The target is an XRE family DNA-binding transcriptional regulator from Paenibacillaceae, possibly just one domain of it.

Target sequence: MLIWMLRSLMADRGIWSGAELARLLEERAGYRLSAPSISALLTQQPRQMKADTLDALCTALDCTPGELWRHTPRGQAEGA

Starting antibody Fv, with heavy (H:) and light (L:) chains each numbered sequentially: VH: QVQLQQSDAELVKPGASVKISCKASGYRFTHILMHWVKQKPEQGLEWIGYINIGNGDTKYNEKFKGKATLTADKSSSTAYMQLNSLTSEDSAVYFCKMGASGYWGQGTTLTVSS VL: DIVMTQSQKFMSTSLGNRVSVTCKASQNIGYGVAWFQQKPGQSPKTLIYSATILFSGVPDRFTGSGSGTDFTLTINNVQSEDLAEYFCQQYLKPPLTFGGGTKLEIK

The predicted pose of the binder on its target:
């Protein structure tokens, strides 16, 4: 099972809005996402994403892909 | 192996100020927030605010603006909270906490007594 | 401000049972919930973050579930050391806010 950790990583870093995230993506990764794309990342778990988007998010947040997409092996995610 | 070590308990008089420290070890600091939390006996937990130790940015719960001042020393990995104009309502245990989901300090008991 | 409500202030159970502590947010917070355990005279300890992810060193008999507004901490096979107060907290949006707590007693 994959869990989308974007909002948690943002919270740990004091990033509370899509506008702040967009600014960091541009400043730290040279990467631009539309406001609707940012909003989608904040409100839902992506079903797919470009490698460049993943790289830019990890760069902007100073995190690894595994921190952004938390994997729990199937059969171990009990309690739901 | 993240460890947060807070300064010792304080007994102070009304009207005084106090500065509580929280020294962090065992991790990389520059992007993770240090939060401060108040707990009075038999009461819930209240978020005071945070500081980004790396750049000094702060955010405060409106309830604690003017009461609490958060600072940090990046070179020593230490966050500070100063509480001003102390009253008996400020008597509590104060915790530092690393990150939103993170590690807790051991707490610093503040007693304000006339 | 986002209000976190733990409607059960006290709960009683027996050793080996399953118990569930609930927490309700006043608005949708996705997975932005942590659960803490606090024993008398101790600092809180993080059990769960991101609603479902077990914090390092926490026994796997603790599980978290829910998203949006309704969240549950479940303790399976309750042990005597689980006698504590349990708090939820939202960390999606400042001001960060805590639930009022649920004290677990073991009979």
């Amino acid at each position: 099972m994959l869990i989308w950790m974007l909002r948690s990583l943002m919270a740990d870093r004091g990033i509370w809005s899509g506008a702040e995230l967009a600014r960091l993506l541009e400043e730290r990764a040279g990467y631009r996402l539309s406001a609707p794309s940012i909003s989608a990342l904040l409100t839902q778990q992506p079903r797919q994403m470009k490698a460049d988007t993943l790289d830019a998010l990890c760069t902007a947040l100073d995190c690894t892909p595994g921190e952004l997409w938390r994997h729990t092996p199937r059969g171990q995610a009990e309690g739901a | 192996q993240v460890q947060l070590q807070q300064s010792d308990a304080e007994l102070v008089k009304p009207g005084a100020s106090v500065k509580i420290s929280c020294k962090a070890s065992g991790y990389r600091f520059t992007h993770i927030l240090m939060h401060w939390v108040k707990q009075k006996p038999e009461q819930g937990l209240e978020w005071i605010g945070y500081i980004n130790i790396g750049n000094g940015d702060t955010k405060y719960n409106e309830k604690f603006k003017g009461k609490a001042t958060l600072t940090a020393d990046k070179s020593s990995s230490t966050a500070y909270m100063q509480l001003n104009s102390l009253t008996s309502e400020d008597s509590a245990v104060y915790f530092c906490k690393m990150g939103a989901s993170g590690y807790w300090g051991q707490g610093t008991t503040l007693t304000v007594s006339s | 401000d986002i209000v976190m409500t733990q409607s059960q202030k006290f709960m009683s159970t027996s050793l080996g049972n399953r118990v569930s502590v609930t927490c309700k947010a006043s608005q949708n917070i996705g997975y932005g919930v942590a659960w803490f355990q606090q024993k008398p005279g101790q600092s809180p300890k993080t059990l769960i973050y991101s609603a479902t992810i077990l914090f390092s060193g926490v026994p796997d008999r603790f599980t978290g579930s829910g998203s949006g507004t309704d969240f549950t901490l479940t303790i399976n096979n309750v042990q005597s050391e689980d006698l504590a107060e349990y708090f939820c907290q939202q960390y999606l949006k400042p001001p960060l806010t805590f639930g009022g707590g649920t004290k677990l007693e073991i009979k």

Every structure and outcome here comes from comparing computed models of the complex, not from measurement.

Q: Would H:L33F + L:S50G + L:Y91D tighten or loosen the predicted grip on the target?

A: Loosen it greatly, and the starting design remains the template. There, H:Leu33 in CDR-H1 packs against the target's helical Asp12 and Arg13. L:Ser50 in CDR-L2 and L:Tyr91 in CDR-L3 both hydrogen-bond to target Ser8, and they also lean on Met5 and Ala11, respectively. The variant has no reliable placement. Crowding by phenylalanine, the missing serine hydroxyl or a poorly accommodated aspartate could each contribute.

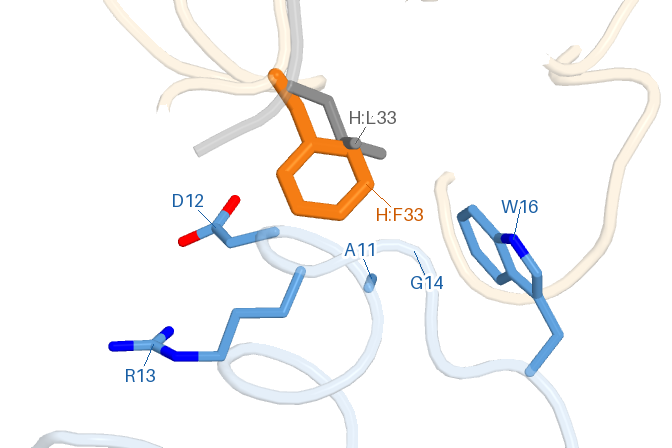
H:L33F near target Asp12 and Arg13, overlaid on the template's pose, with the old side chain gray, the new one orange and target residues blue. The close-ups each come from a single predicted structure, whose polar contacts are dashed; the text counts only contacts that most of the models share.

Q: Is the H:R28N + H:I32L + L:Y49R variant expected to bind the target worse?

A: No, about equally, so the template stays. The CDR-H1 mutations are peripheral: H:Asn28 drops a faint contact with target Asp62, and H:Leu32 gains one with Asp12. The framework residue L:Tyr49 packs on target Met5 and hydrogen-bonds to Arg70, whereas arginine only grazes Met5 and Asp12. The tyrosine's contacts seem dispensable, unless the other mutations compensate.

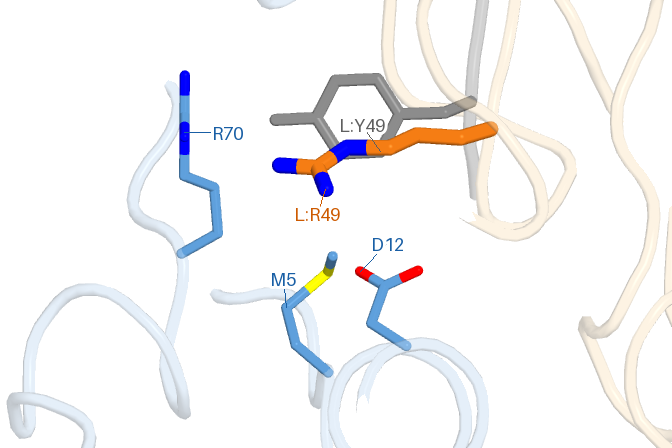
L:Y49R with target Met5, Asp12 and Arg70.

Q: Does H:R28Y + H:I32L + L:Y91A favour or disfavour modelled binding?

A: It does neither, and the template is unchanged. Neither new heavy-chain residue makes steady contact. Trimming L:Tyr91 to alanine gives up its hydrogen bond to target Ser8 and its packing on Ser8 and Ala11, leaving light touches on Ala11 and Trp16. The pose shifts and L:Tyr49 stops packing on Met5. The contacts do not explain why these losses cost so little.

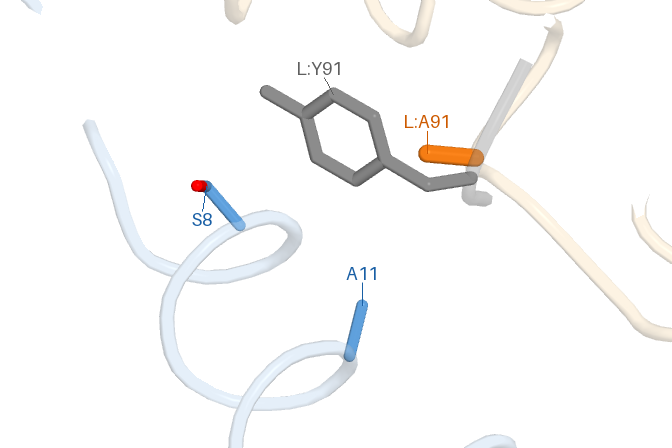
L:Y91A with target Ser8 and Ala11.

Q: Does predicted binding survive H:R28S + H:L33F + L:P94Y intact?

A: No, it weakens sharply, and the variant is dropped. H:Arg28 only brushes the target, but H:Leu33 rests on Asp12 and Arg13, and L:Pro94 in CDR-L3 rests on Trp16. With aromatic rings at both packing positions, no dependable pose emerges. H:L33F is shared with the earlier large loss, which makes it a suspect, though replacing the compact, rigid proline could also matter.

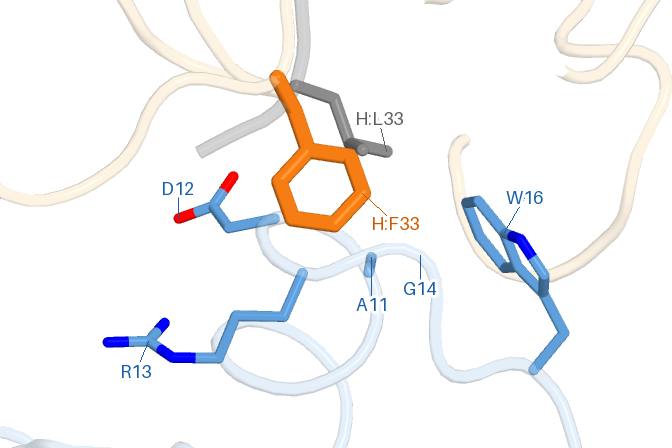
H:L33F overlaid on the template's pose, beside target Asp12, Arg13 and Gly14.

Q: Could H:Y50K + H:S101A + L:P94H boost the predicted affinity for the target?

A: No, it likely reduces binding a great deal, so the template stands. H:Tyr50 in CDR-H2 both packs on and hydrogen-bonds to target Trp16, which L:Pro94 also contacts, while H:Ser101 in CDR-H3 merely skims Asp12. The variant cannot be placed with confidence. Putting lysine and histidine around the tryptophan plausibly spoils its largely nonpolar seat.

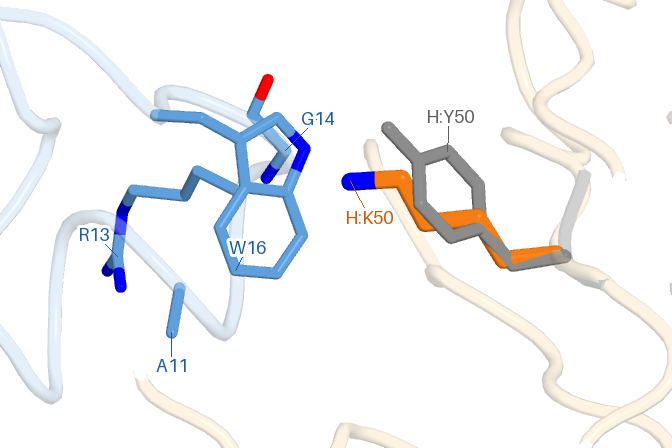
H:Y50K overlaid on the template's pose, near target Gly14 and Trp16.

Q: Would H:L33S tighten or loosen the modelled hold on the target?

A: Loosen it, and leucine is kept. Its packing on target Asp12 and Arg13 gives way to hydrogen bonds with the backbone of Asp12 and Gly14. The pose shifts, bringing H:Tyr50 against Gly14 and H:Ala100 against Ala11, while L:Leu92 leaves Arg7. The new polar contacts apparently fail to make up for the lost hydrophobic packing, perhaps because they only replace bonds to water.

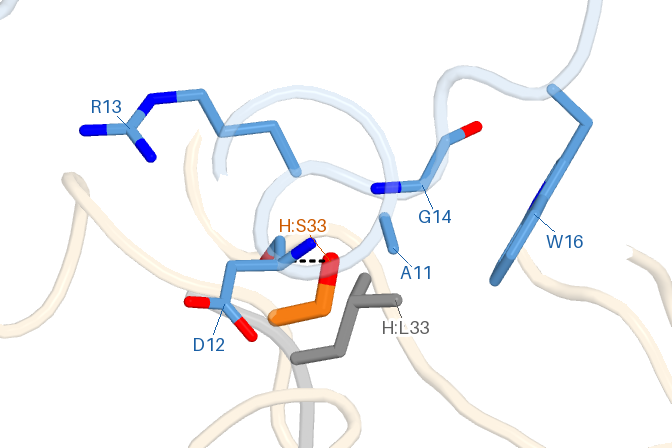
H:L33S with target Asp12, Arg13 and Gly14.

Q: Is the H:H31M variant predicted to bind the target worse?

A: No, about equally, and the template carries on unchanged. H:His31 in CDR-H1 packs on target Arg13 and hydrogen-bonds to it. Methionine keeps the packing without the bond, which suggests that this bond adds little. Arginine's long side chain offers a surface that a nonpolar neighbour can also use.

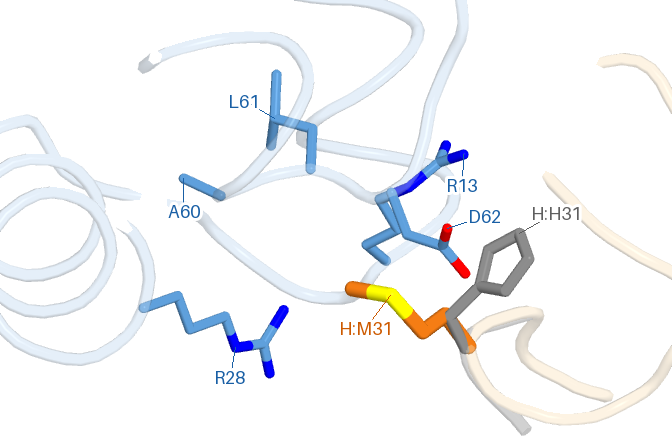
H:H31M with target Arg13 and Asp62.

Q: Does H:Y50E favour or disfavour binding in the prediction?

A: It strongly disfavours binding and is not adopted. This mutation alone leaves the complex without a trustworthy pose. Tyrosine gives target Trp16 both an aromatic surface and a hydrogen-bond partner, whereas glutamate has no ring and carries a charge that is costly to bury. The lysine variant also fared badly, so either charge seems a poor substitute.

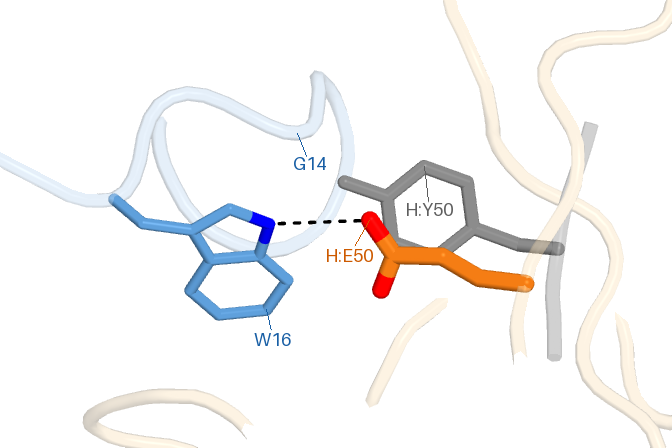
H:Y50E with target Gly14 and Trp16.

Q: Does modelled binding survive L:G32L intact?

A: Yes, and it improves, making this variant the new template. L:Gly32 in CDR-L1 has no side chain and no steady contact. Leucine reaches the target helix and packs on Arg7 and Ser8, while L:Leu92 gives up its own packing on Arg7. The gain probably comes from filling empty space beside the helix with a hydrophobic side chain.

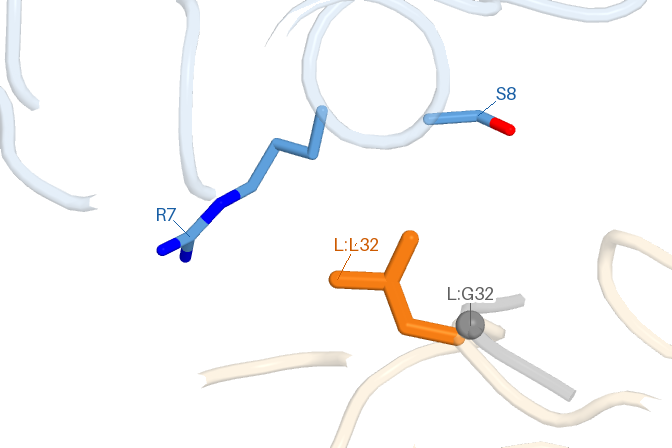
L:G32L with target Arg7 and Ser8.

Q: Could H:H31I + L:Y31N + L:K93Q raise the predicted affinity?

A: Yes, it likely boosts binding, and all three mutations enter the template. H:His31 by now packs on target Asp62, and isoleucine does the same. In CDR-L1, L:Tyr31 hydrogen-bonds to the backbone of target Trp4, while asparagine only brushes Ile3 and Trp4. In CDR-L3, L:Gln93 grazes Trp16 just as lysine did. These contacts do not explain the improvement, and no single mutation can be credited.

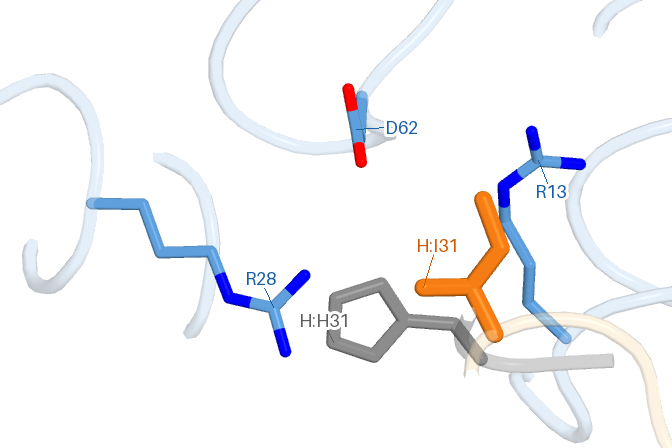
H:H31I with target Arg13, Arg28 and Asp62.

Q: Would H:I53L + L:V33L + L:T52V tighten or loosen the computed grip?

A: Neither, likely, so none is carried forward. H:53 in CDR-H2 and L:33 in CDR-L1 make no steady contact before or after, and L:52 in CDR-L2 only skims target Ile3 as either residue. Elsewhere, H:Ile31 loses Asp62, and H:Leu33 loses the packing on Gly14 and the backbone hydrogen bond to Asp12 that it has in this template. Modest swaps away from the main contacts seem to matter little.

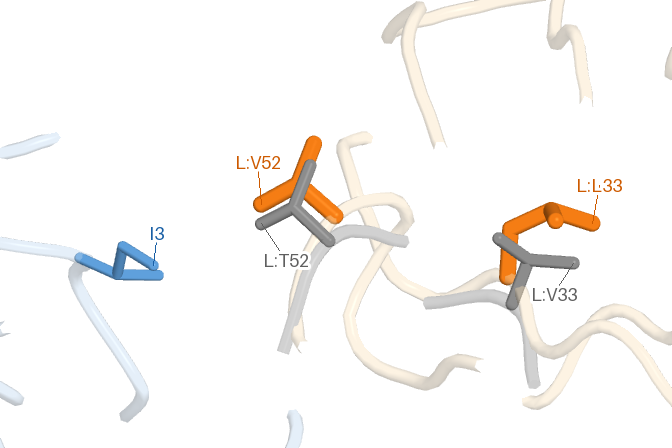
L:T52V and L:V33L with target Ile3.

Q: Is the L:T52V + L:P94L + L:L96F variant expected to bind worse?

A: Yes, worse, and the template is retained. L:Val52 loses the faint touch on target Ile3. In CDR-L3, L:Leu94 and L:Phe96 still pack on Trp16, as proline and leucine did, and H:Ala100 gains packing on Ala11. The contacts alone do not account for the decline. Since L:T52V appeared in a neutral variant, the likelier cause is extra bulk around Trp16 or the loss of proline's hold on the loop shape.

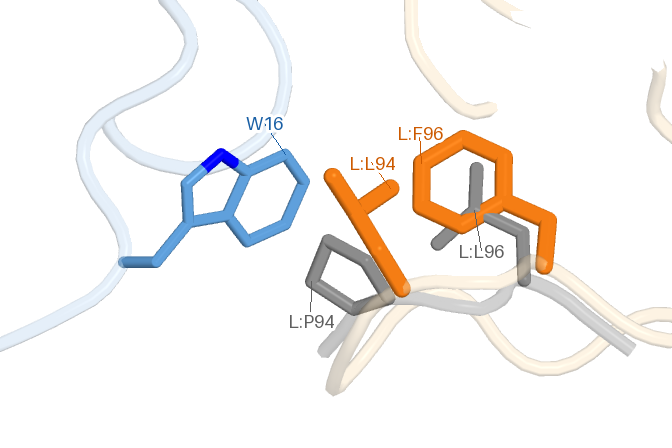
L:P94L and L:L96F with target Trp16.

Q: Does H:I32P + H:I53L + L:G30L favour or disfavour predicted binding?

A: It favours binding, and the variant becomes the template. H:Ile32 packs on target Asp12 at this stage, whereas proline packs on Arg13. Around it, H:Thr30 gains a backbone hydrogen bond to Arg13, H:Ile31 moves from Asp62 to Asp12, and H:Leu33 loses its backbone bond to Asp12. H:Leu53 remains out of contact. In CDR-L1, L:Leu30 lightly reaches Arg7, Leu42 and Thr43, where glycine made no steady contact. Proline may settle CDR-H1 against the helix, but its share of the gain is not isolated.

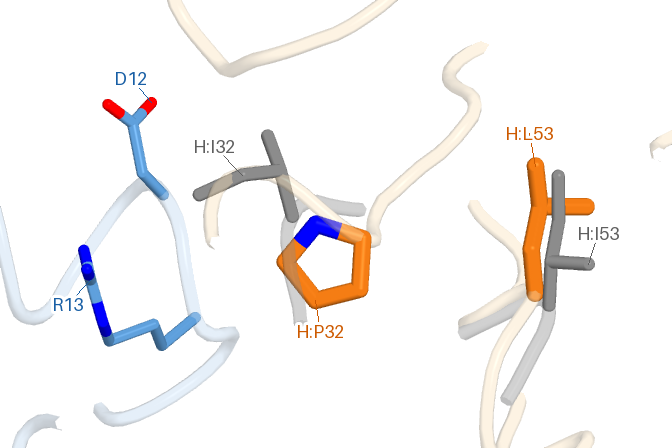
H:I32P and H:I53L with target Asp12 and Arg13.

Q: Does computed binding survive L:Y49L intact?

A: Yes, essentially intact, though the template keeps tyrosine. Leucine cannot supply the hydrogen bond to target Arg70 and only just reaches Met5. The contacts of H:Thr30 with Arg13 and H:Ile31 with Asp12 also lapse. Together with the earlier arginine variant, this suggests that L:Tyr49 contributes less than its contacts imply.

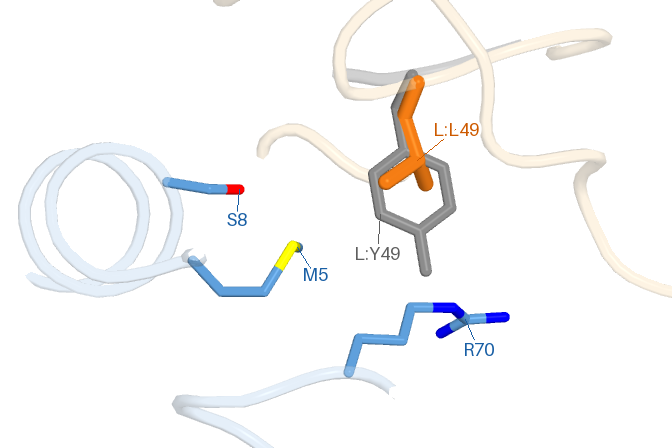
L:Y49L with target Met5, Ser8 and Arg70.

Q: Could L:Y91N boost the modelled affinity?

A: No, binding likely stays level, and the template does not change. L:Tyr91 here packs on target Ser8 without its original hydrogen bond, and asparagine makes only glancing contact with Ala11 and Trp16. As the alanine variant suggested, the ring appears optional. That does not clear aspartate, whose charge was tested only alongside other mutations.

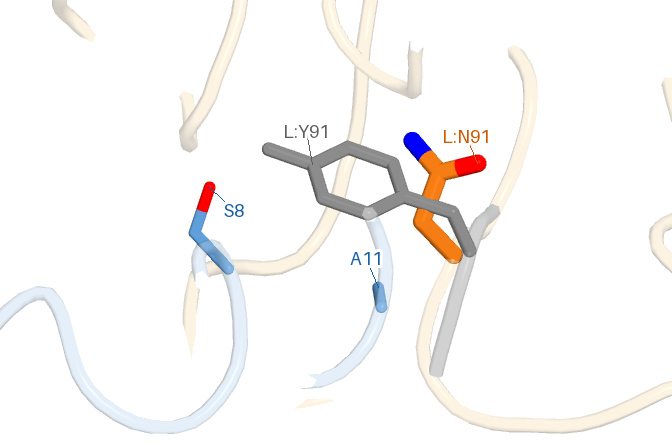
L:Y91N with target Ser8 and Ala11.

Q: Would H:L33F + H:Y50F + L:Y49I tighten or loosen the predicted grip?

A: Loosen it greatly, so the variant is set aside. H:Phe33 still packs on target Asp12 and Arg13 but no longer on Gly14. H:Phe50 packs on Gly14 and Trp16 but lacks the hydroxyl that bonded to Trp16. L:Ile49 loses the Arg70 bond and only grazes Met5. H:Thr30 and H:Ile31 lose their helix contacts, while L:Tyr91 gains packing on Ala11 and a backbone hydrogen bond to Trp16. Because L:49 tolerates other replacements, the heavy-chain mutations are the likelier causes, though they cannot be separated.

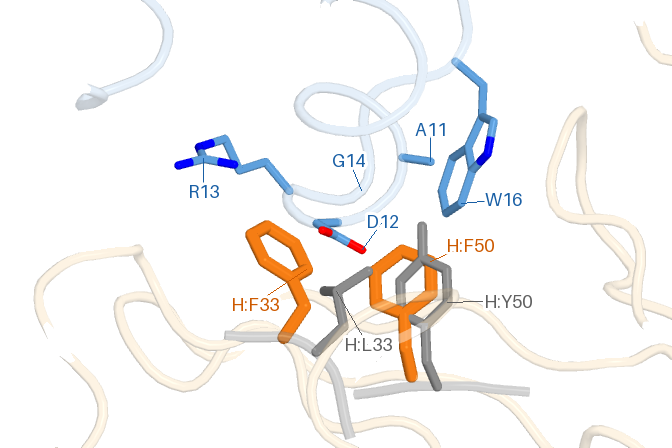
H:L33F and H:Y50F with target Asp12, Arg13, Gly14 and Trp16.

Q: Which design comes out best overall?

A: The last template, which carries H:H31I + H:I32P + H:I53L + L:G30L + L:Y31N + L:G32L + L:K93Q. It is predicted to bind far better than the starting design, and its interface is modelled with confidence.

Final sequence: VH: QVQLQQSDAELVKPGASVKISCKASGYRFTIPLMHWVKQKPEQGLEWIGYINLGNGDTKYNEKFKGKATLTADKSSSTAYMQLNSLTSEDSAVYFCKMGASGYWGQGTTLTVSS VL: DIVMTQSQKFMSTSLGNRVSVTCKASQNILNLVAWFQQKPGQSPKTLIYSATILFSGVPDRFTGSGSGTDFTLTINNVQSEDLAEYFCQQYLQPPLTFGGGTKLEIK

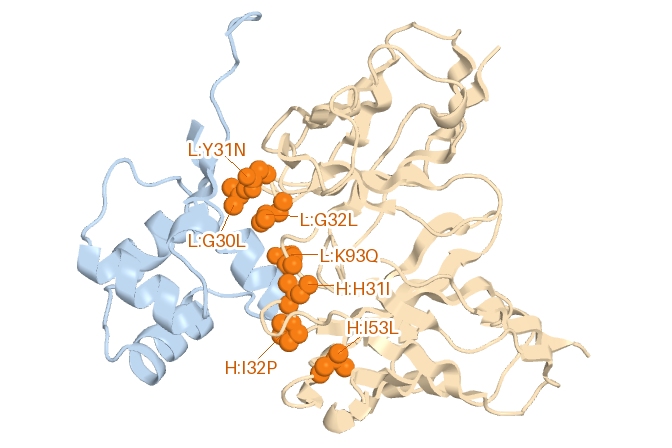
The whole final complex, with the target pale blue, the binder pale orange and side chains that differ from the start as orange spheres.

Q: What does this target want from a binder?

A: The predictions favour a close, mostly nonpolar fit along the target helix from Arg7 to Arg13 and around Trp16 in the following loop. Trp16 is best served by tyrosine at H:50, which offers a ring and a hydroxyl, together with L:Pro94 and L:Leu96. Asp12 and Arg13 suit a medium hydrophobic side chain, leucine, at H:33. They are also met by H:Ile31, H:Pro32 and backbone hydrogen bonds from H:Thr30 and H:Ala100. Leucine at L:32, covering Arg7 and Ser8, is the one gain traced to a single mutation.

L:Tyr49 and L:Ile53 cover the patch around target Met5 and Arg70, although L:49, like L:91, can lose its ring at little predicted cost. The models argue against a charge at H:50 and serine at H:33. Phenylalanine at H:33 and larger residues at L:94 or L:96 also look best avoided, with the caveat that they appear only in combination with other mutations.